Client: My target is a bacterial HicB family protein: MMKYKGYVGVAQYDSEAEILHGEVMNIKDVVTFQATSVEELRIAFQESVDDYLDFCAERGEEPSKPYSGQLTLRISPENHQLITIAAYKAGKSLNQWIAEHIQQDAEKEVGTLI

The starting minibinder has 69 residues: SKIRSFEIEIRQSGKIVFVRIIVEGKEYFYRAKLGGKAIVKARDGSLKPIPVESVESLNKKLIEFLRSQ

How does it sit?

Consultant: The structures here are modelled, so every effect on binding is a prediction rather than a measurement. The binder's third strand pairs with the target's backbone at Val30 and Thr32. From that strand, binder Phe29 nestles against target Val31, Tyr52 and Phe55, and binder Arg31 forms a salt bridge with target Glu47 on a helix. Binder Ile39, on the fourth strand, covers target Ile19, His21 and Gln34.

Client: What does p.Ala32His do to the binder?

Consultant: It is predicted to weaken binding greatly. Binder Ala32 only grazes target Gln34, and with histidine the binder cannot be placed reliably. The ring may lack room.

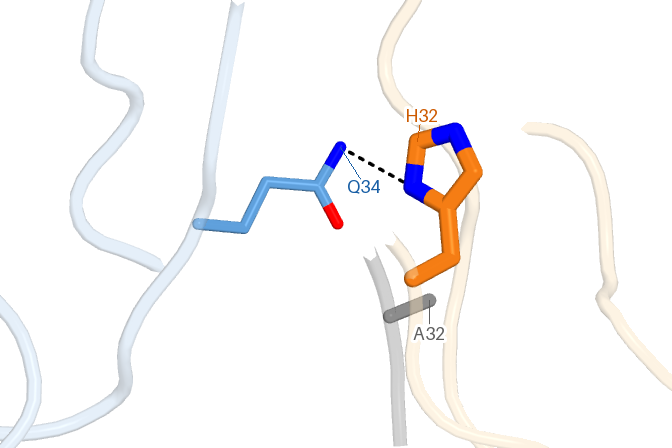
p.Ala32His near target Gln34, with the old side chain gray, the new one orange and target residues blue. In every panel, a dashed line is a polar contact in that particular model; only those that persist from model to model count as bonds in the text.

Client: And p.Arg31His with p.Ile39Met?

Consultant: Predicted affinity is lower than for the start. The original residues touch the target's helix and sheet respectively, but the variant has no dependable binding mode, so I cannot divide the blame.

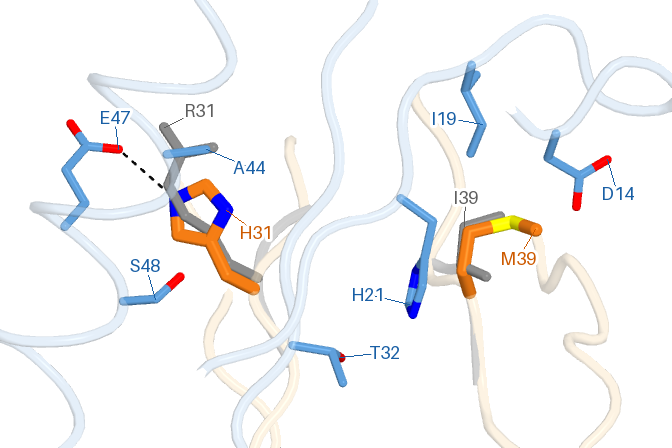
p.Arg31His and p.Ile39Met with target Ile19, His21, Ala44 and Glu47.

Client: What about p.Phe29Asn?

Consultant: That variant is far inferior by the score, and its placement is uncertain. A small polar amide probably suits the greasy patch at target Val31, Tyr52 and Phe55 poorly.

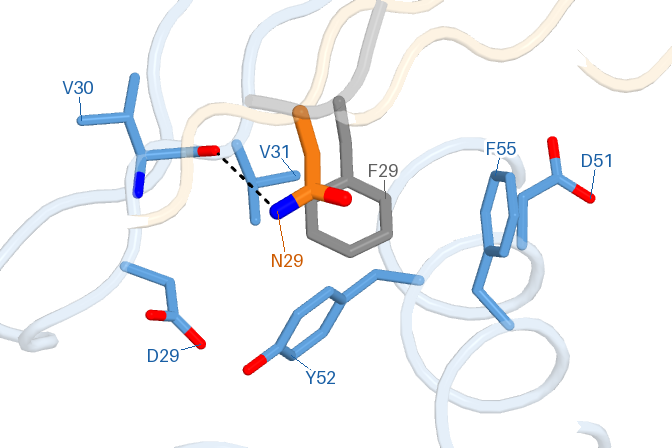
p.Phe29Asn with target Val31, Tyr52 and Phe55.

Client: How does p.Leu47Phe fare?

Consultant: It is predicted to weaken binding. Either side chain on the binder's fifth strand rests against target His21, but binder Ile39 loses target Gln34, and binder Phe18 loses target Glu47. The larger ring may shift the fit.

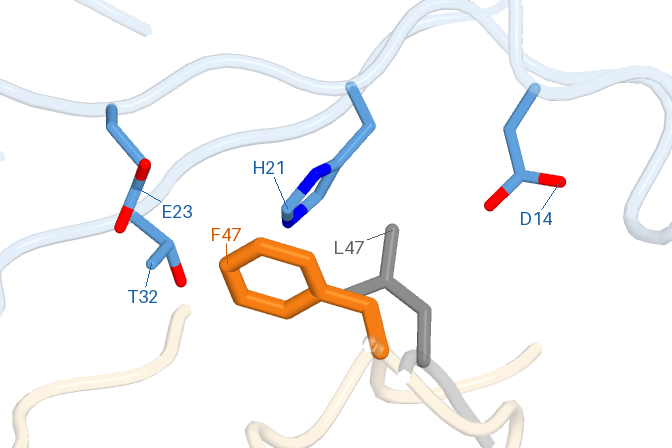
p.Leu47Phe with target His21 and Glu23.

Client: And p.Phe29Ile?

Consultant: Predicted affinity is much lower, and no convincing complex emerges. Isoleucine is still hydrophobic, so the starting design may depend on the ring's reach toward target Phe55.

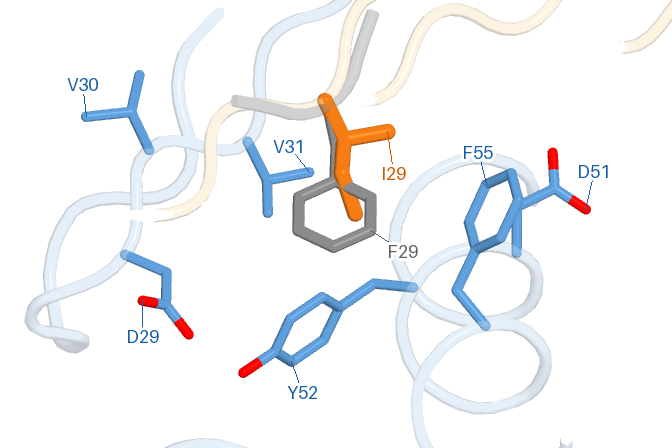
p.Phe29Ile with target Val31, Tyr52 and Phe55.

Client: What does p.Arg31His do alone?

Consultant: It is predicted to weaken binding sharply, leaving the docking uncertain. Histidine is shorter and mostly neutral, so it probably cannot reproduce the salt bridge to target Glu47.

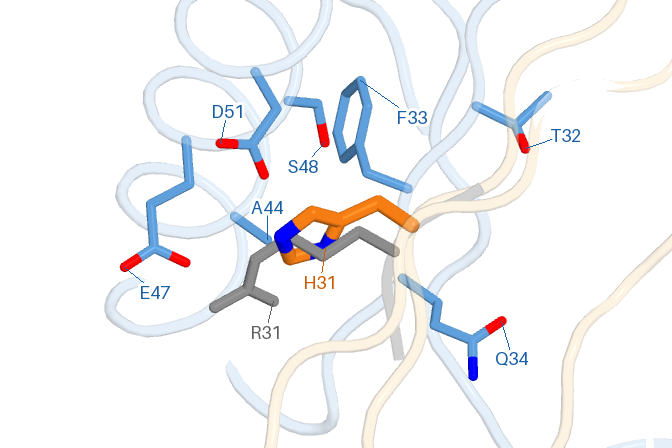
p.Arg31His with target Ala44, Glu47 and Ser48.

Client: What about p.Lys26Leu with p.Phe29Ile?

Consultant: By the score, the pair is far inferior to the start. Binder Lys26 only skims target Lys28 and Val30, and the variant has no reliable placement. Leucine there evidently fails to rescue p.Phe29Ile.

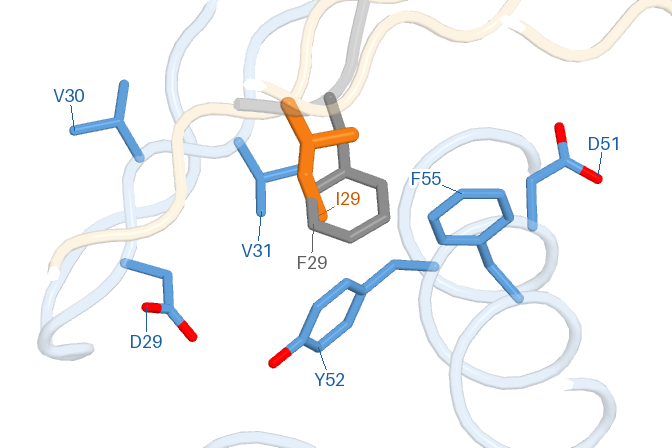
p.Phe29Ile with target Asp29, Val30, Val31 and Tyr52.

Client: How about p.Ile39Leu?

Consultant: It is predicted to strengthen binding and becomes the running best. Leucine still covers target Ile19 and His21, while packing against target Gln34 gives way to a hydrogen bond from the binder's backbone. Moving the side chain's branch outward may let the strand settle, although salt bridges from binder Arg11 and Arg20 are lost.

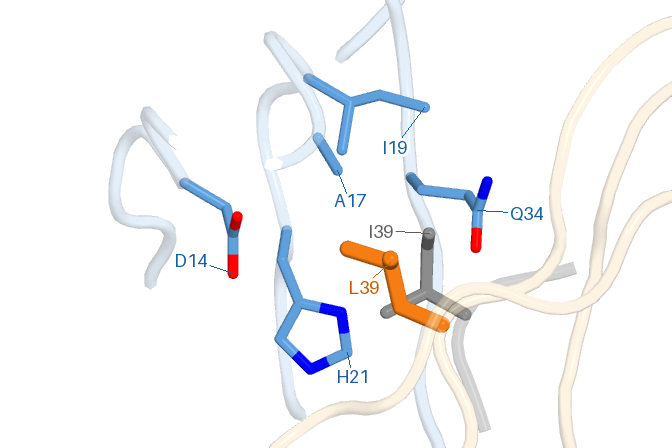
p.Ile39Leu with target Ile19, His21 and Gln34.

Client: And next door, p.Ala38Ile?

Consultant: Predicted affinity is lower than for the running best. Either residue scarcely reaches target Gln34, but binder Lys37 and Leu39 lose their backbone hydrogen bonds to it. The added bulk may displace the fourth strand.

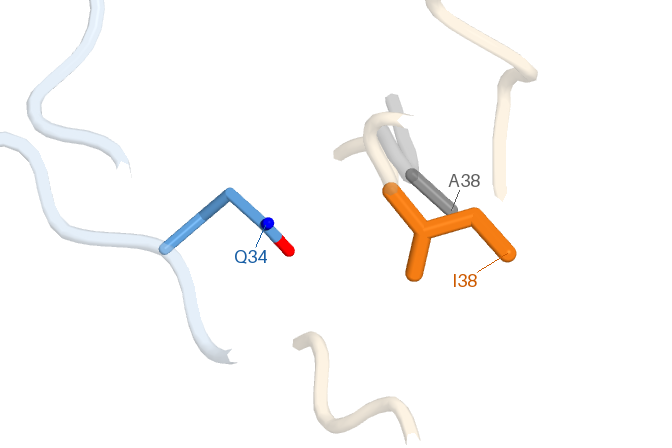
p.Ala38Ile near target Gln34.

Client: What of p.Tyr30His with p.Lys37Ser?

Consultant: Predicted affinity is essentially unchanged, so neither is kept. Histidine lies against target Thr32 as tyrosine does and adds a hydrogen bond. Serine preserves the bond to target Gln34, which comes from the binder's backbone and so plausibly needs no lysine.

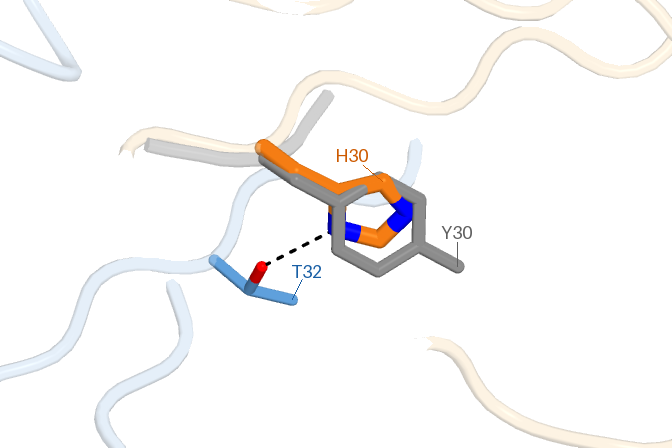
p.Tyr30His beside target Thr32.

Client: And p.Glu27Val?

Consultant: This mutation is predicted to strengthen binding greatly, and it joins p.Ile39Leu in the running best. Binder Glu27 puts a negative charge near target Asp29 and Glu61. Valine keeps the strand pairing with target Val30, packs against target Asp29 and Phe55, and adds a backbone hydrogen bond to that aspartate. Relief of repulsion and new packing probably both contribute.

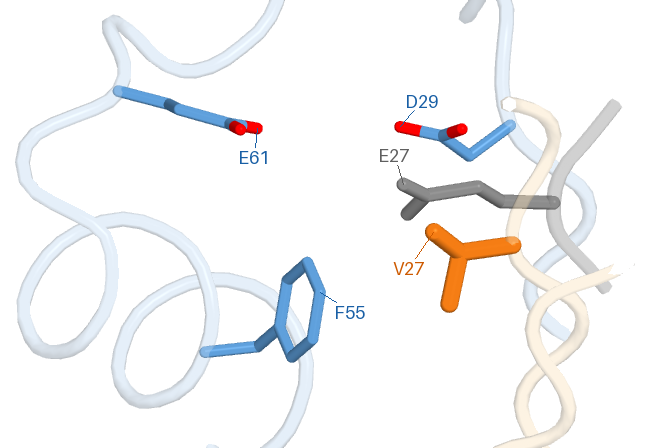
p.Glu27Val with target Asp29, Phe55 and Glu61.

Client: What does p.Tyr28Thr do?

Consultant: The variant is far inferior by the score. Both residues touch target Val30, though threonine offers less surface. Binder Arg31 gains backbone pairing, but binder Val27 loses its hydrogen bond to target Asp29 and binder Ile22 leaves target Phe55, suggesting that this end of the interface loosens.

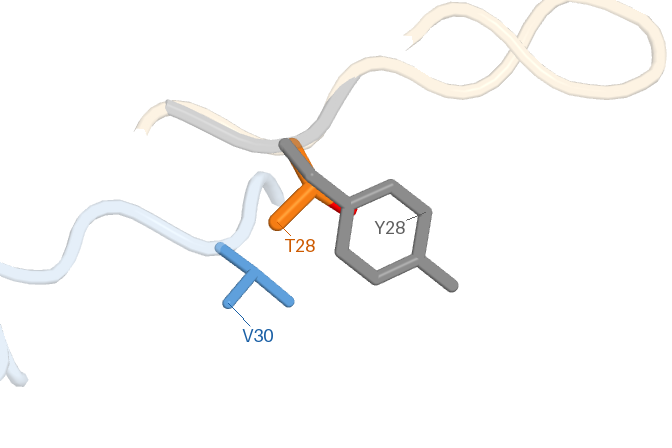
p.Tyr28Thr beside target Val30.

Client: And p.Phe29Tyr?

Consultant: Predicted affinity is much lower. The ring still meets target Val31, Tyr52 and Phe55, but binder Arg20 loses its salt bridges to target Asp51 and Glu58 and approaches the like-charged target Arg59. Accommodating a hydroxyl in this hydrophobic patch may be costly.

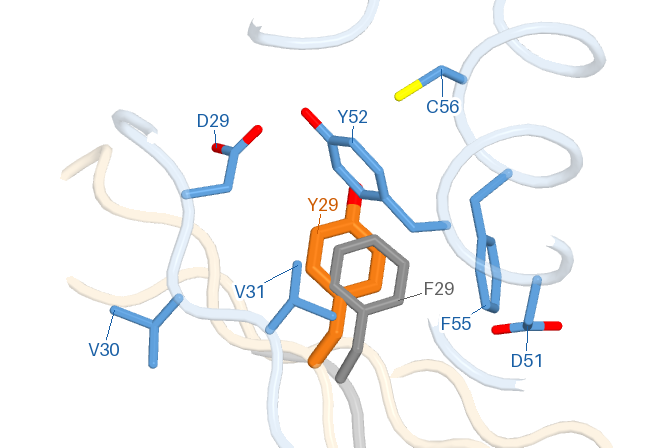
p.Phe29Tyr with target Val31, Tyr52 and Phe55.

Client: How does p.Ile16Arg fare?

Consultant: It is predicted to weaken binding severely. Binder Ile16, on the second strand, hardly contacts target Glu47, whereas arginine forms a salt bridge with it. However, binder Phe18 comes off that glutamate and binder Arg20 loses its bridge to target Asp51, so the new pair may disrupt more than it adds.

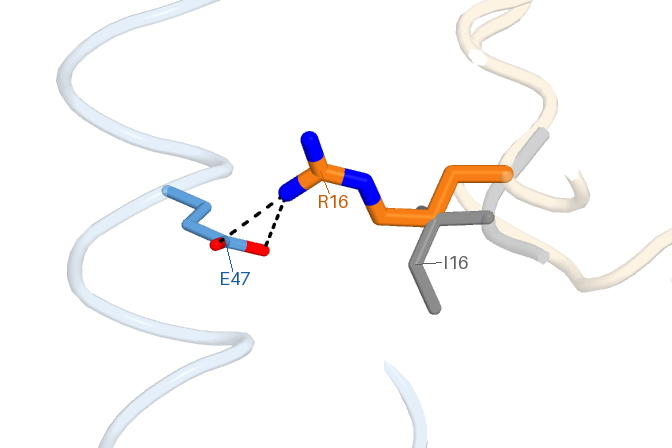
p.Ile16Arg beside target Glu47.

Client: What about p.Glu7Asp with p.Arg20Pro?

Consultant: Together they are inferior by the score. The shorter aspartate loses the salt bridge to target Arg59. Proline still touches target Phe55 but gives up the bridges to target Asp51 and Glu58, and it may strain the binder's second strand. Either mutation could be responsible.

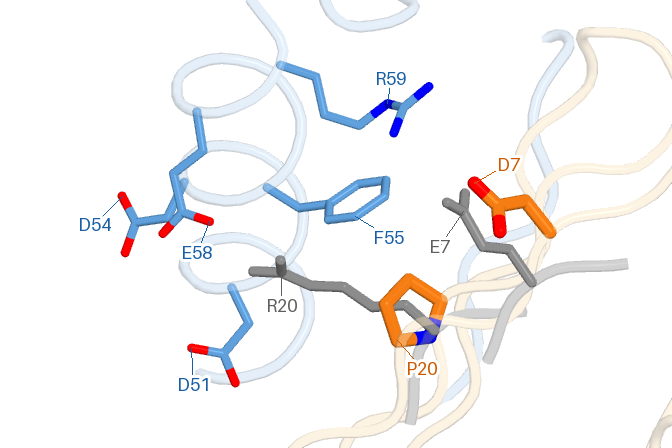
p.Arg20Pro and p.Glu7Asp with target Asp51, Phe55, Glu58 and Arg59.

Client: And p.Arg11Glu with p.Phe29Val?

Consultant: Predicted affinity is lower. Reversing the charge on the binder's first strand removes a salt bridge to target Asp51 and leaves no lasting contact there. Valine keeps the strand pairing and touches target Val31 and Tyr52, but falls short of target Asp51 and Phe55. The two effects cannot be separated.

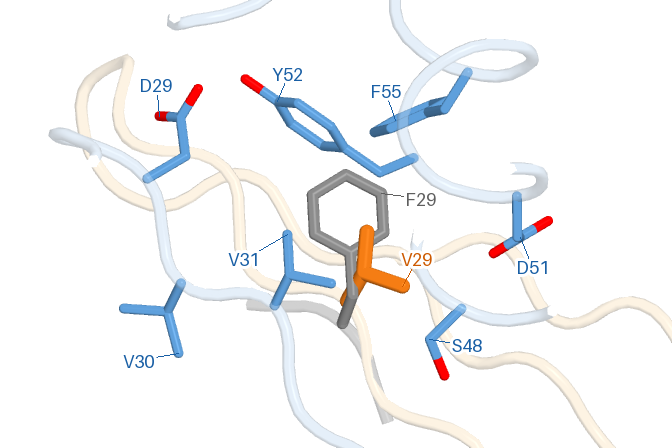
p.Phe29Val with target Val31, Asp51, Tyr52 and Phe55.

Client: What about p.Phe29Ile with p.Arg31His?

Consultant: The pair is predicted to strengthen binding, and both enter the running best. Isoleucine retains the strand pairing and target Val31 and Tyr52, giving up target Asp51 and Phe55. Histidine stays against target Ala44 and replaces the salt bridge to target Glu47 with a hydrogen bond.

Each mutation alone is far inferior by the score in the starting design, and the contacts do not fully explain the reversal. Binder Val27, now touching target Tyr52 and Phe55, may make the phenyl ring dispensable, or the two mutations may depend on each other.

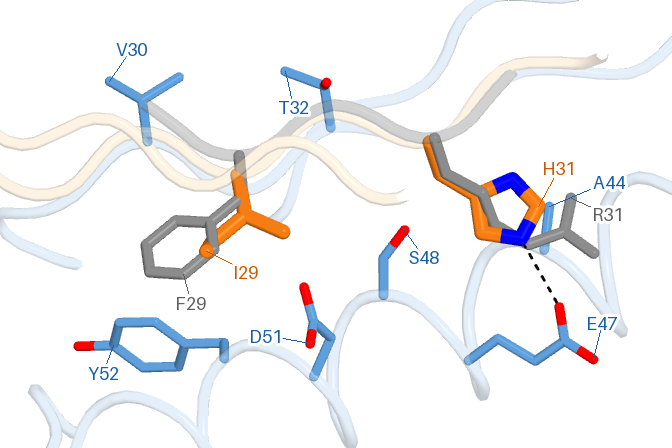
p.Phe29Ile and p.Arg31His with target Thr32, Ala44, Glu47 and Tyr52.

Client: Which design is best overall?

Consultant: The one carrying p.Glu27Val, p.Phe29Ile, p.Arg31His and p.Ile39Leu. Its interface is modelled with confidence, and its predicted affinity is far higher than the start's.

Its sequence is: SKIRSFEIEIRQSGKIVFVRIIVEGKVYIYHAKLGGKALVKARDGSLKPIPVESVESLNKKLIEFLRSQ

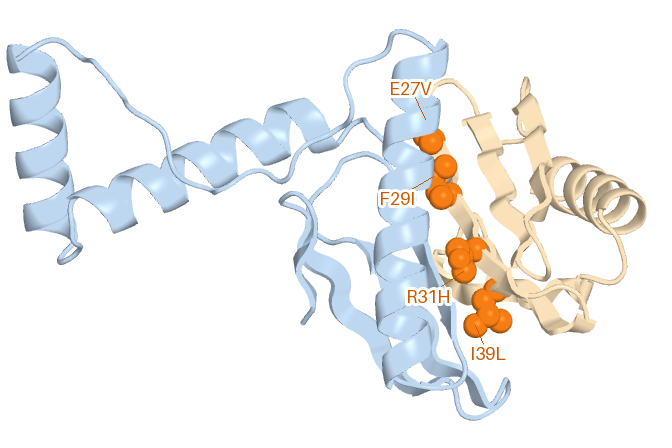
The final complex, with the target pale blue, the binder pale orange and side chains that differ from the start as orange spheres.

Client: So what does this target want from a binder?

Consultant: The predictions favor a strand paired with target Val30 and Thr32, carrying a small hydrophobic residue such as valine at binder position 27, tyrosine over threonine at 28, and a nonpolar side chain at 29. Phe29 with Arg31 suits the starting binder, while Ile29 and His31 are favored only as a pair alongside Val27 and Leu39. On the flanks, they favor leucines at binder positions 39 and 47 against target His21, and keeping binder Arg11 and Arg20 facing the acidic helix, though those arginines change only in double mutations.

They argue against an acid at binder position 27, polar groups at 29, extra bulk at 32 or 38, and arginine at 16, where a new salt bridge comes with the loss of existing contacts.